# An antibody Fv against dynein light chain roadblock

The target, a metazoan roadblock sequence: MSEVEETLKRIQSHKGVLGVIVVNQEGIPIRTTMDNATTVQYAGLLHSLTAKTRVTVRDLDPMNELYFLRIRTKKHEIMVAPDKDYLLIVVQNPSSNS

The starting Fv: VH: QVQLVQSGAEVKKPGSSVKVSCKASGYTFRKAATHWVRQAPGQGLEWMGVIRPRLDTTDYNQRFKGRVTITADESTSTAYMELSSLRSEDTAVYYCAREQTGKPGFDYWGQGTLVTVSS VL: DIVMTQTPLSLSVTPGQPASISCRSSRSLTVSDFFNALHWYLQKPGQSPQLLIYKVSERFIGVPDRFSGSGSGTDFTLKISRVEAEDVGVYYCSQDLLPPPTFGQGTKLEIK

Backbone model:
Amino acid sequence: MSEVEETLKRIQSHKGVLGVIVVNQEGIPIRTTMDNATTVQYAGLLHSLTAKTRVTVRDLDPMNELYFLRIRTKKHEIMVAPDKDYLLIVVQNPSSNS
Amino acid sequence: QVQLVQSGAEVKKPGSSVKVSCKASGYTFRKAATHWVRQAPGQGLEWMGVIRPRLDTTDYNQRFKGRVTITADESTSTAYMELSSLRSEDTAVYYCAREQTGKPGFDYWGQGTLVTVSS
Amino acid sequence: DIVMTQTPLSLSVTPGQPASISCRSSRSLTVSDFFNALHWYLQKPGQSPQLLIYKVSERFIGVPDRFSGSGSGTDFTLKISRVEAEDVGVYYCSQDLLPPPTFGQGTKLEIK
């Protein structure tokens, strides 16, 4: 857990980061900087999407692997990346701040 | 010294609208969510919605669909809740409440604003 | 919506005696050891609600240690080890796991 806490702190310090969620391999959120309802919703949906995306990448090229997933929406950009034994979800501004 | 100060009591007629203000002090307004919760006389607590300035999101209880609008003015650290098409059952005390990012729970509440809807 | 059911709805206690309030949710509120969506509030007569306990068992700043929370899954308990006159009011449990956040019906605590 100390490595997870250190990573969370480092990412939260970046400009434009609105929230960080750490999810274990089973899709269970274990750390968050966001509200509970947002955390549970994001963790479940993005863990499921990431799992399917990994399958897609492997089906396109069996020698490849998913490094991260970036989703840009009207309001936010969402980054999803494995970090050791955890899945890291970062919610951030889609553009440079004011 | 966190404080949420709400606008005064209002008496309204059915079909009209009310807008309650909630001025925050003692903390960085943008970094916290502001929730609205109401309490009908002698009744329990009912969540109405939330504004999260940092995330630029607003969420509402579907029970109020289309009747509630929550806004904020970051320059004055003030949140607003507007309830339209008022009915007699909307008579209640309306509270604003703070939720800190990453610390769940409504840790500080305004003093409440009584809204009475009568013909 | 997640339904929160409190028992009892009214409680009359002799000063100095313990009190216990139960809260049951219509679905599990415990996601992990670090992520619990159950909170307790006290509304004293004529006042706004105040946070007592968050995340099942964490006392909010300034809350006396005679207040304790416990439970997991769907069953939660607030205990007051020695009730004092200032503890009079209505106690609410709440959940913020899924929108909308919801509250129990309240438990009114009175002094005998």
């Amino acid at each position: 857990m100390s490595e997870v806490e250190e990573t969370l702190k480092r990412i939260q310090s970046h400009k434009g980061v609105l929230g960080v969620i750490v999810v274990n391999q089973e899709g269970i959120p274990i750390r968050t900087t966001m509200d509970n309802a947002t955390t549970v919703q994001y963790a479940g949906l993005l863990h499921s999407l990431t799992a399917k995306t990994r399958v897609t990448v492997r089906d396109l090229d069996p020698m490849n692997e998913l490094y991260f997933l970036r989703i840009r929406t009207k309001k936010h950009e969402i980054m999803v990346a494995p970090d050791k034994d955890y899945l890291l979800i970062v919610v951030q501004n889609p553009s440079s701040n004011s | 010294q966190v404080q949420l100060v709400q606008s005064g009591a209002e008496v309204k007629k059915p079909g009209s609208s009310v807008k309650v203000s909630c001025k925050a002090s003692g903390y960085t307004f943008r970094k916290a969510a502001t929730h609205w919760v109401r309490q009908a006389p002698g009744q329990g607590l009912e969540w109405m919605g939330v504004i999260r300035p940092r995330l630029d999101t607003t969420d509402y209880n579907q029970r109020f669909k289309g009747r509630v609008t929550i806004t904020a003015d970051e320059s004055t650290s003030t949140a607003y809740m507007e309830l339209s098409s008022l009915r007699s059952e909307d008579t209640a005390v309306y509270y604003c409440a703070r939720e800190q990012t990453g610390k769940p729970g409504f840790d500080y509440w305004g003093q409440g604003t009584l809204v009475t809807v009568s013909s | 919506d997640i339904v929160m059911t409190q028992t009892p709805l009214s409680l009359s206690v002799t000063p100095g005696q313990p009190a216990s309030i139960s809260c049951r949710s219509s679905r599990s509120l415990t996601v992990s050891d670090f992520f619990n969506a159950l909170h307790w509030y006290l509304q004293k007569p004529g006042q706004s609600p105040q946070l007592l306990i968050y995340k099942v068992s964490e006392r909010f700043i300034g809350v006396p240690d005679r207040f304790s929370g416990s439970g997991s899954g769907t069953d939660f308990t607030l205990k007051i080890s020695r009730v004092e006159a200032e503890d009079v009011g209505v106690y609410y449990c709440s959940q913020d796991l899924l929108p909308p956040p919801t509250f129990g019906q309240g438990t009114k605590l009175e002094i005998k």

HC and LC denote the antibody's heavy and light chains, each numbered sequentially rather than by an antibody scheme. All structures and binding changes here are computed predictions, not measurements.

The site spans target strand residues L18 and I30–T32, neighbouring loops, and a helix carrying N36–V40. From CDR-H2, HC R52 forms a salt bridge with target D35, HC R54 rests on L18, and HC L55 lies against L18 and M34 while making a backbone hydrogen bond to H76. From CDR-L1, LC V31 meets target P29, LC F34 meets R31, and LC F35 spreads over P29, T32, N36, T39 and V40. In CDR-L3, LC D96 hydrogen-bonds to target N36.

## Round 1: HC L55→P / HC D56→G / LC N36→L

These changes come out behind the starting design in the prediction. No reliable pose emerges, so the new contacts are unknown. HC D56 and LC N36 only graze the target beforehand, whereas HC L55 covers target L18 and M34. Proline beside glycine could reshape CDR-H2, but no single change can be blamed.

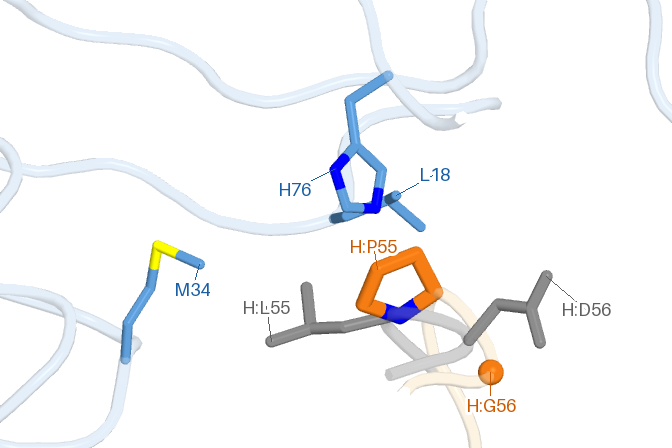
HC L55→P / HC D56→G overlaid on the earlier pose near target L18, M34 and H76, with old side chains gray, new ones orange and target residues blue. In every panel, a dashed line is a polar contact in that particular model; the description keeps to bonds found in a majority of the models.

## Round 2: LC F34→Y

Tyrosine comes out about level in the prediction. The ring still lies against target R31 and adds a hydrogen bond to it, which perhaps only replaces one with water. The starting design remains the running best.

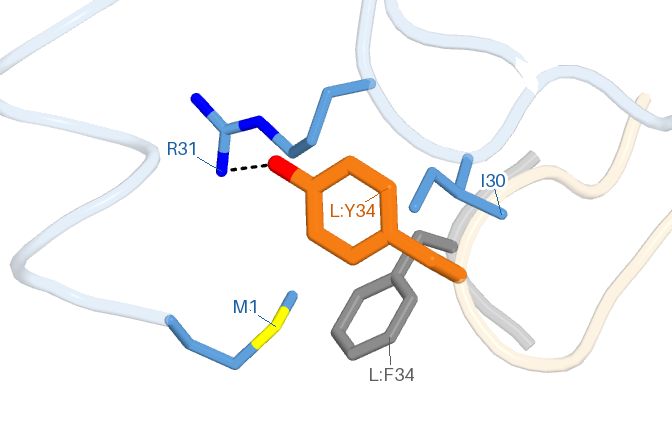
LC F34→Y with target M1, I30 and R31.

## Round 3: HC R52→D

The prediction puts aspartate behind. The model cannot place this variant with confidence, but the likely cause is simple: the positive partner of target D35 becomes a second negative charge. Arginine stays.

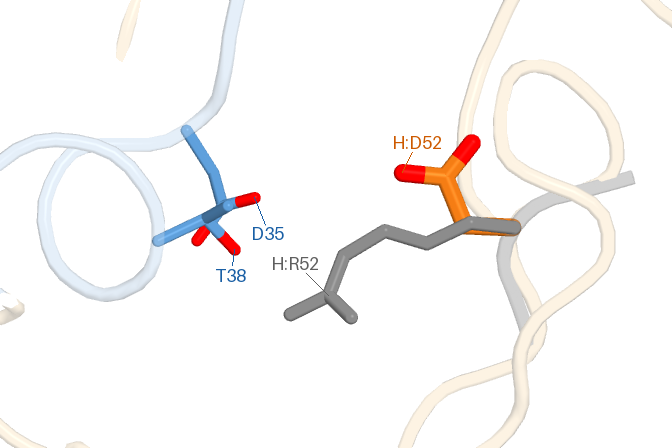
HC R52→D overlaid on the earlier pose, with target D35 and T38.

## Round 4: HC T101→Q

Glutamine comes out ahead in the prediction and enters the running best. At this CDR-H3 position, threonine only brushes target T33. Glutamine settles against it and hydrogen-bonds to the backbone of both L18 and T33. Its extra length probably brings an amide within reach of those main-chain groups.

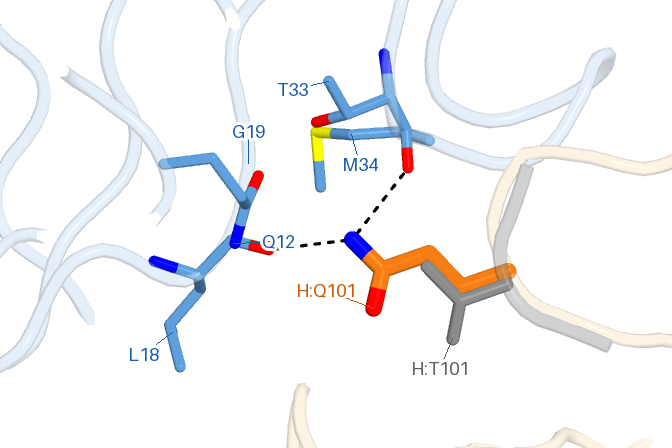
HC T101→Q with target Q12, L18, G19, T33 and M34.

## Round 5: HC Q101→S

Serine falls behind in the prediction, so glutamine stays. There is no dependable pose to inspect, but serine, like threonine, is presumably too short to bridge target L18 and T33. Polarity alone seems insufficient.

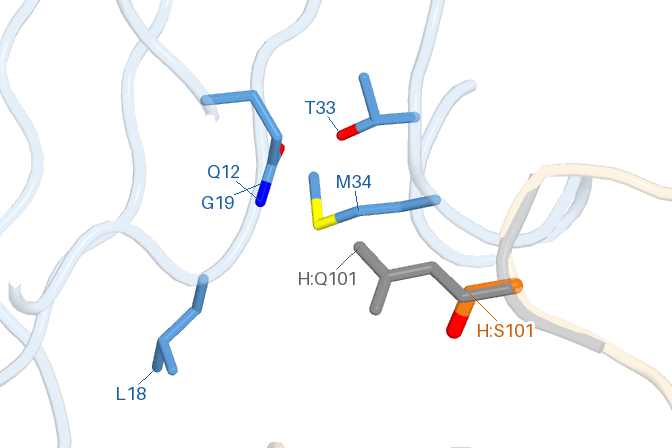
HC Q101→S with target Q12, L18, G19, T33 and M34.

## Round 6: LC F35→I

With isoleucine, the design comes out ahead in the prediction and becomes the running best. Phenylalanine here touches target P29, N36, T39 and V40, while isoleucine keeps only P29. Lost contacts do not explain a gain; possibly the ring fits awkwardly against the helix and a compact side chain lets the loop settle.

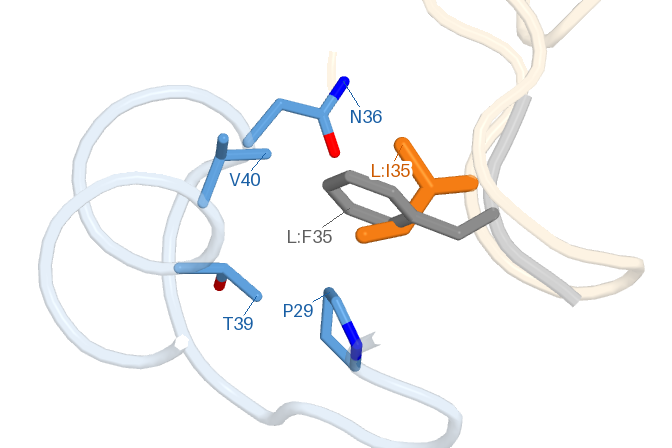
LC F35→I with target P29, N36, T39 and V40.

## Round 7: LC D96→N

Asparagine comes out behind in the prediction and is dropped. Both residues lie against target N36 and hydrogen-bond to it, so the contacts give no explanation. A charged carboxylate may simply be the stronger acceptor for that amide.

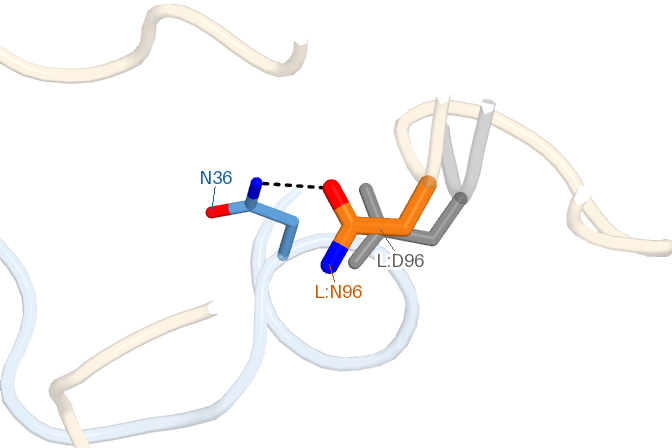
LC D96→N with target N36.

## Round 8: HC L55→T / HC D56→S / LC L98→V

The prediction places this set far behind the running best. HC T55 keeps target L18 and the backbone bond to H76 but loses M34. The backbone bond that HC D56 now makes to target K75 fades to a glancing contact with serine, and LC V98 loses leucine's faint touch on V40. Shorter side chains seem to loosen several places together, and none is kept.

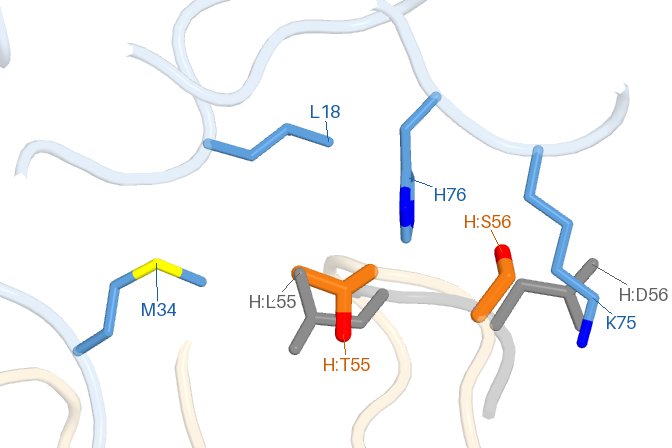
HC L55→T / HC D56→S with target L18, M34, K75 and H76.

## Round 9: HC L55→F / HC P104→W / LC P99→I

This combination comes out roughly even in the prediction and is not adopted. HC F55 preserves leucine's contacts with target L18, M34 and H76, suggesting room for another large hydrophobe. LC I99 sits on target A37 as proline does, and HC W104 finds no stable partner where proline skims N36. Elsewhere, LC L97 gains target V40 while HC R52 loses its packing against D35.

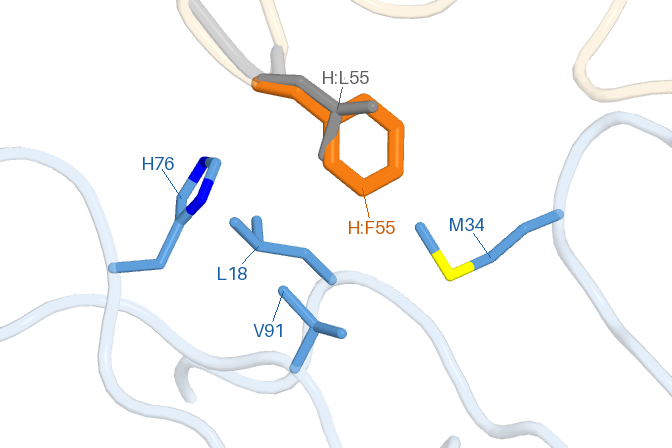
HC L55→F with target L18, M34, H76 and V91.

## Round 10: LC I35→W

Tryptophan lands far behind in the prediction, and isoleucine stays. The indole leaves target P29 for T32, N36 and T39. Together with the phenylalanine result, this suggests that bulky rings fit poorly here, even when they touch more of the target.

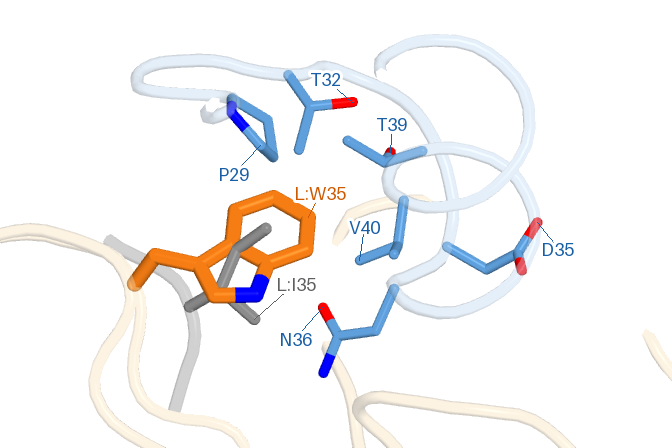
LC I35→W with target P29, T32, D35, N36, T39 and V40.

## Round 11: LC T30→V / LC A37→G / LC P101→V

Together these come out ahead in the prediction, and all are carried forward. LC positions 30 and 101 have no lasting target contact before or after, and position 37 still only grazes target N36. Their neighbours change instead: LC S32 gains target I30, LC I35 gains I30 and R31, and LC F34 lets go of I30. CDR-L1 appears to reseat along the strand, though which change drives this is unresolved.

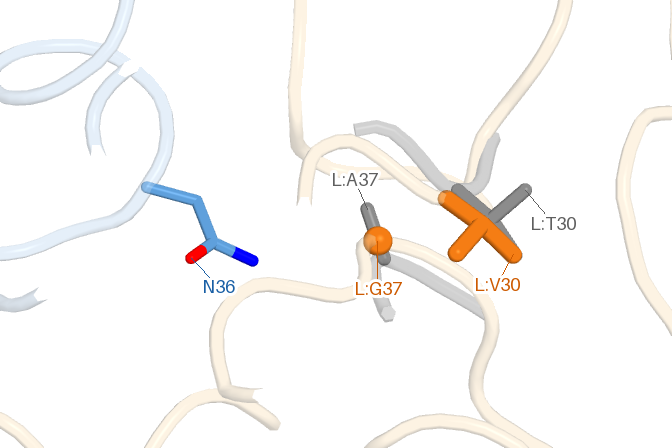
LC A37→G / LC T30→V with target N36.

## Round 12: HC R52→N / LC V31→K / LC I35→L

In the prediction this variant trails far behind and is discarded. It has no trustworthy pose. Asparagine cannot form the salt bridge with target D35, lysine puts a charge where valine meets P29, and leucine alters the shape that fits P29 through T32. Any of these could contribute.

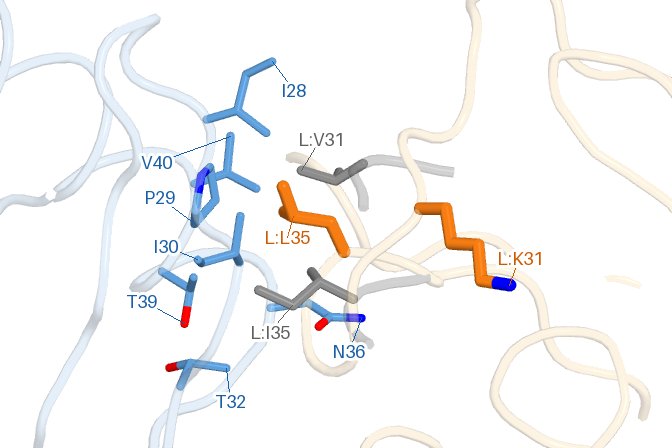
LC I35→L / LC V31→K overlaid on the earlier pose, with target I28, P29, I30, T32, N36, T39 and V40.

## Round 13: LC N36→V / LC L98→Y / LC P99→L

The prediction puts this trio ahead, making it the running best. LC V36 retains the backbone hydrogen bond to target N36 that asparagine makes by this stage. LC Y98 rests on target V40, which leucine scarcely reaches, and LC L99 takes over proline's contact with A37. LC D96 also gains a backbone-to-backbone bond with target A37. A closer fit of CDR-L3 to the helix is a plausible reason, with the credit shared.

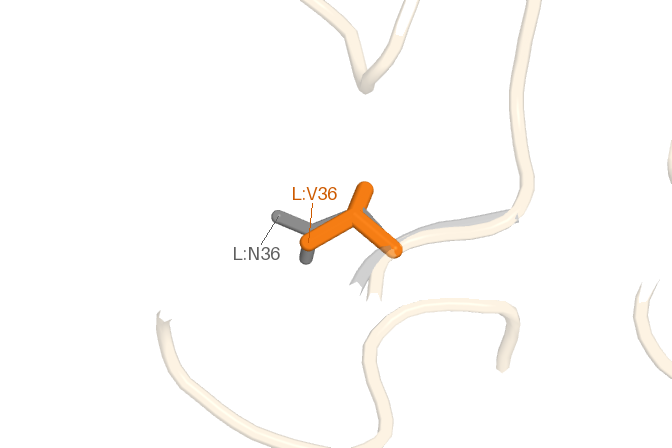
LC N36→V, with no target residue near enough to be drawn.

## Round 14: HC A33→S / HC R54→L / LC I35→V

These come out about level in the prediction, leaving the running best unchanged. HC position 33 stays clear of the target. HC L54 trades arginine's current hydrogen bond to the target V17 backbone for contact with L18. LC V35 keeps target P29 and picks up T39, but loses I30, R31 and T32. The changes may each be tolerated, or may offset one another.

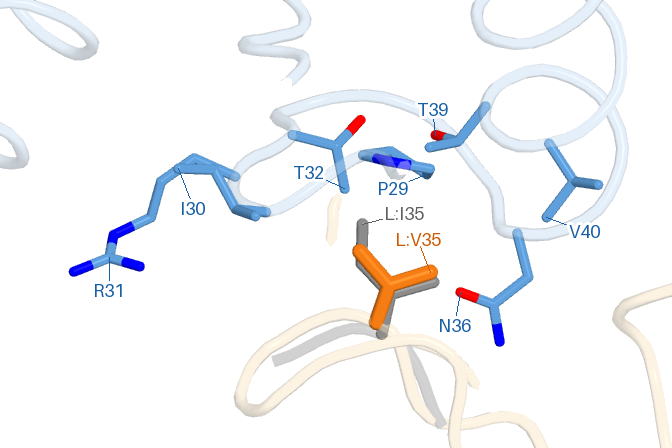
LC I35→V with target P29, I30, R31, T32, N36, T39 and V40.

## Round 15: LC G37→Q

Glutamine comes out far behind in the prediction, so glycine stays. The new side chain presses against target N36 and hydrogen-bonds to it, and LC L97 gains V40. However, LC I35 loses target I30, R31 and T32. Added bulk probably props CDR-L1 away from the strand, costing more than the new bond returns.

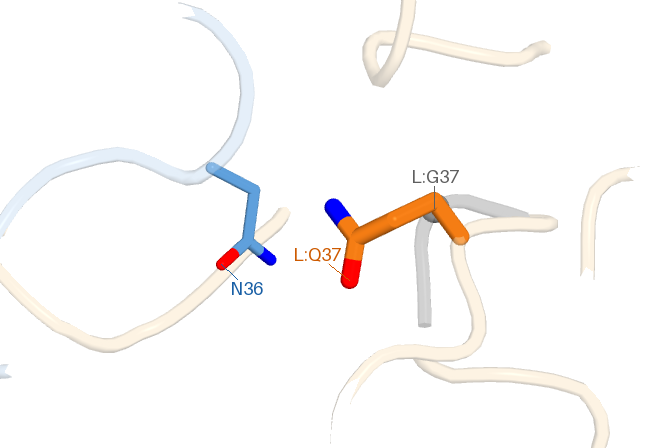
LC G37→Q with target N36.

## Round 16: HC R52→H / LC S32→G / LC F34→L

The prediction leaves this set far behind, and it is not kept. HC H52 still touches target D35, but without a salt bridge. LC S32 hydrogen-bonds to the target P29 backbone and contacts I30, whereas glycine merely skims I28. LC L34 keeps target R31, while LC I35 loses I30 and R31. Both chains give up contacts, so the loss may come from either or both.

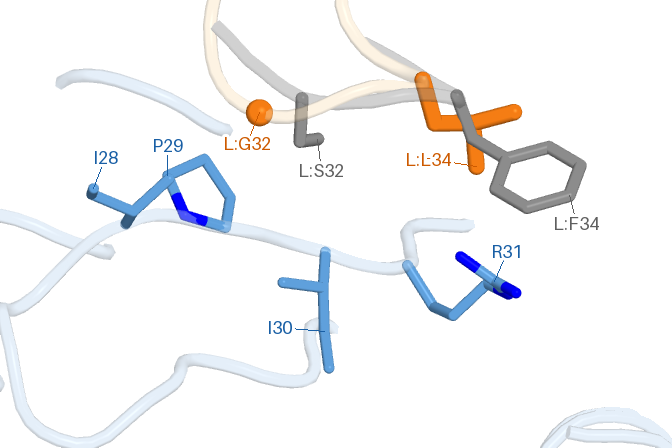
LC F34→L / LC S32→G with target I28, P29, I30 and R31.

## Round 17: HC R52→L / LC V36→T / LC D96→E

This variant comes out far behind in the prediction and is set aside. No convincing pose is found. Leucine offers target D35 no countercharge, and glutamate's extra length could upset the bonds LC D96 makes to target N36 and A37. LC V36 bonds to target N36 through backbone, which threonine could in principle preserve. The effects cannot be separated.

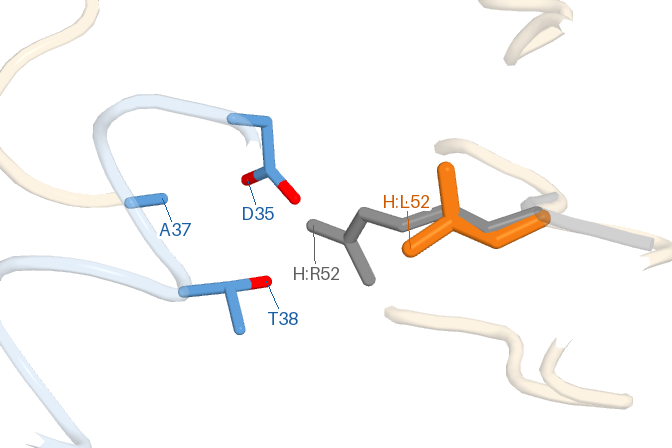
HC R52→L overlaid on the earlier pose, with target D35, A37 and T38.

## The overall best design

The design from round 13 is the best overall, coming out far ahead of the start in the prediction, with a confidently modelled interface. It carries HC T101→Q and LC T30→V / F35→I / N36→V / A37→G / L98→Y / P99→L / P101→V.

Its sequences: VH: QVQLVQSGAEVKKPGSSVKVSCKASGYTFRKAATHWVRQAPGQGLEWMGVIRPRLDTTDYNQRFKGRVTITADESTSTAYMELSSLRSEDTAVYYCAREQQGKPGFDYWGQGTLVTVSS VL: DIVMTQTPLSLSVTPGQPASISCRSSRSLVVSDFIVGLHWYLQKPGQSPQLLIYKVSERFIGVPDRFSGSGSGTDFTLKISRVEAEDVGVYYCSQDLYLPVTFGQGTKLEIK

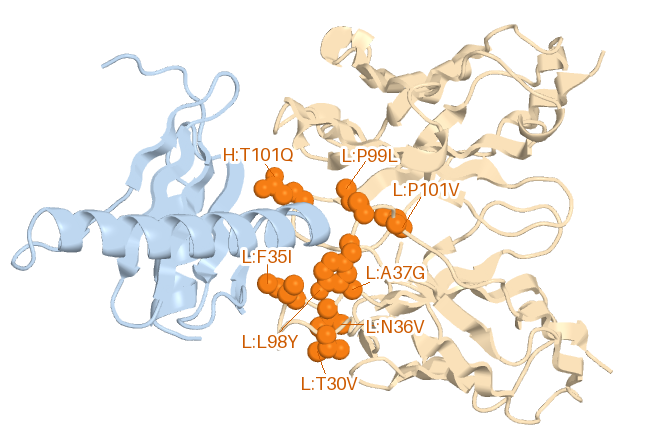
The final complex, with the target pale blue, the binder pale orange and side chains that differ from the start as orange spheres.

## What this target wants from a binder

On the heavy chain, the predictions favor arginine at HC 52 opposite target D35; every variant replacing it falls behind, though only aspartate is tried alone. They favor a long amide at HC 101 to reach the backbone of target L18 and T33, and a large hydrophobe at HC 55 covering L18 and M34.

On the light chain, they favor a compact, branched hydrophobe at LC 35 against target P29–T32, supported by LC V31, S32 and a ring at 34, with a very small residue at LC 37. Against the target helix, they prefer aspartate at LC 96 for N36. LC Y98 on V40 and LC L99 on A37 complete that surface, although their benefit is seen only as part of a group.

The predictions argue against a negative charge facing target D35, short side chains at HC 101, large rings at LC 35 and bulk at LC 37. An extra hydrogen bond is not enough by itself, especially if it comes at the expense of CDR-L1's fit along the target strand.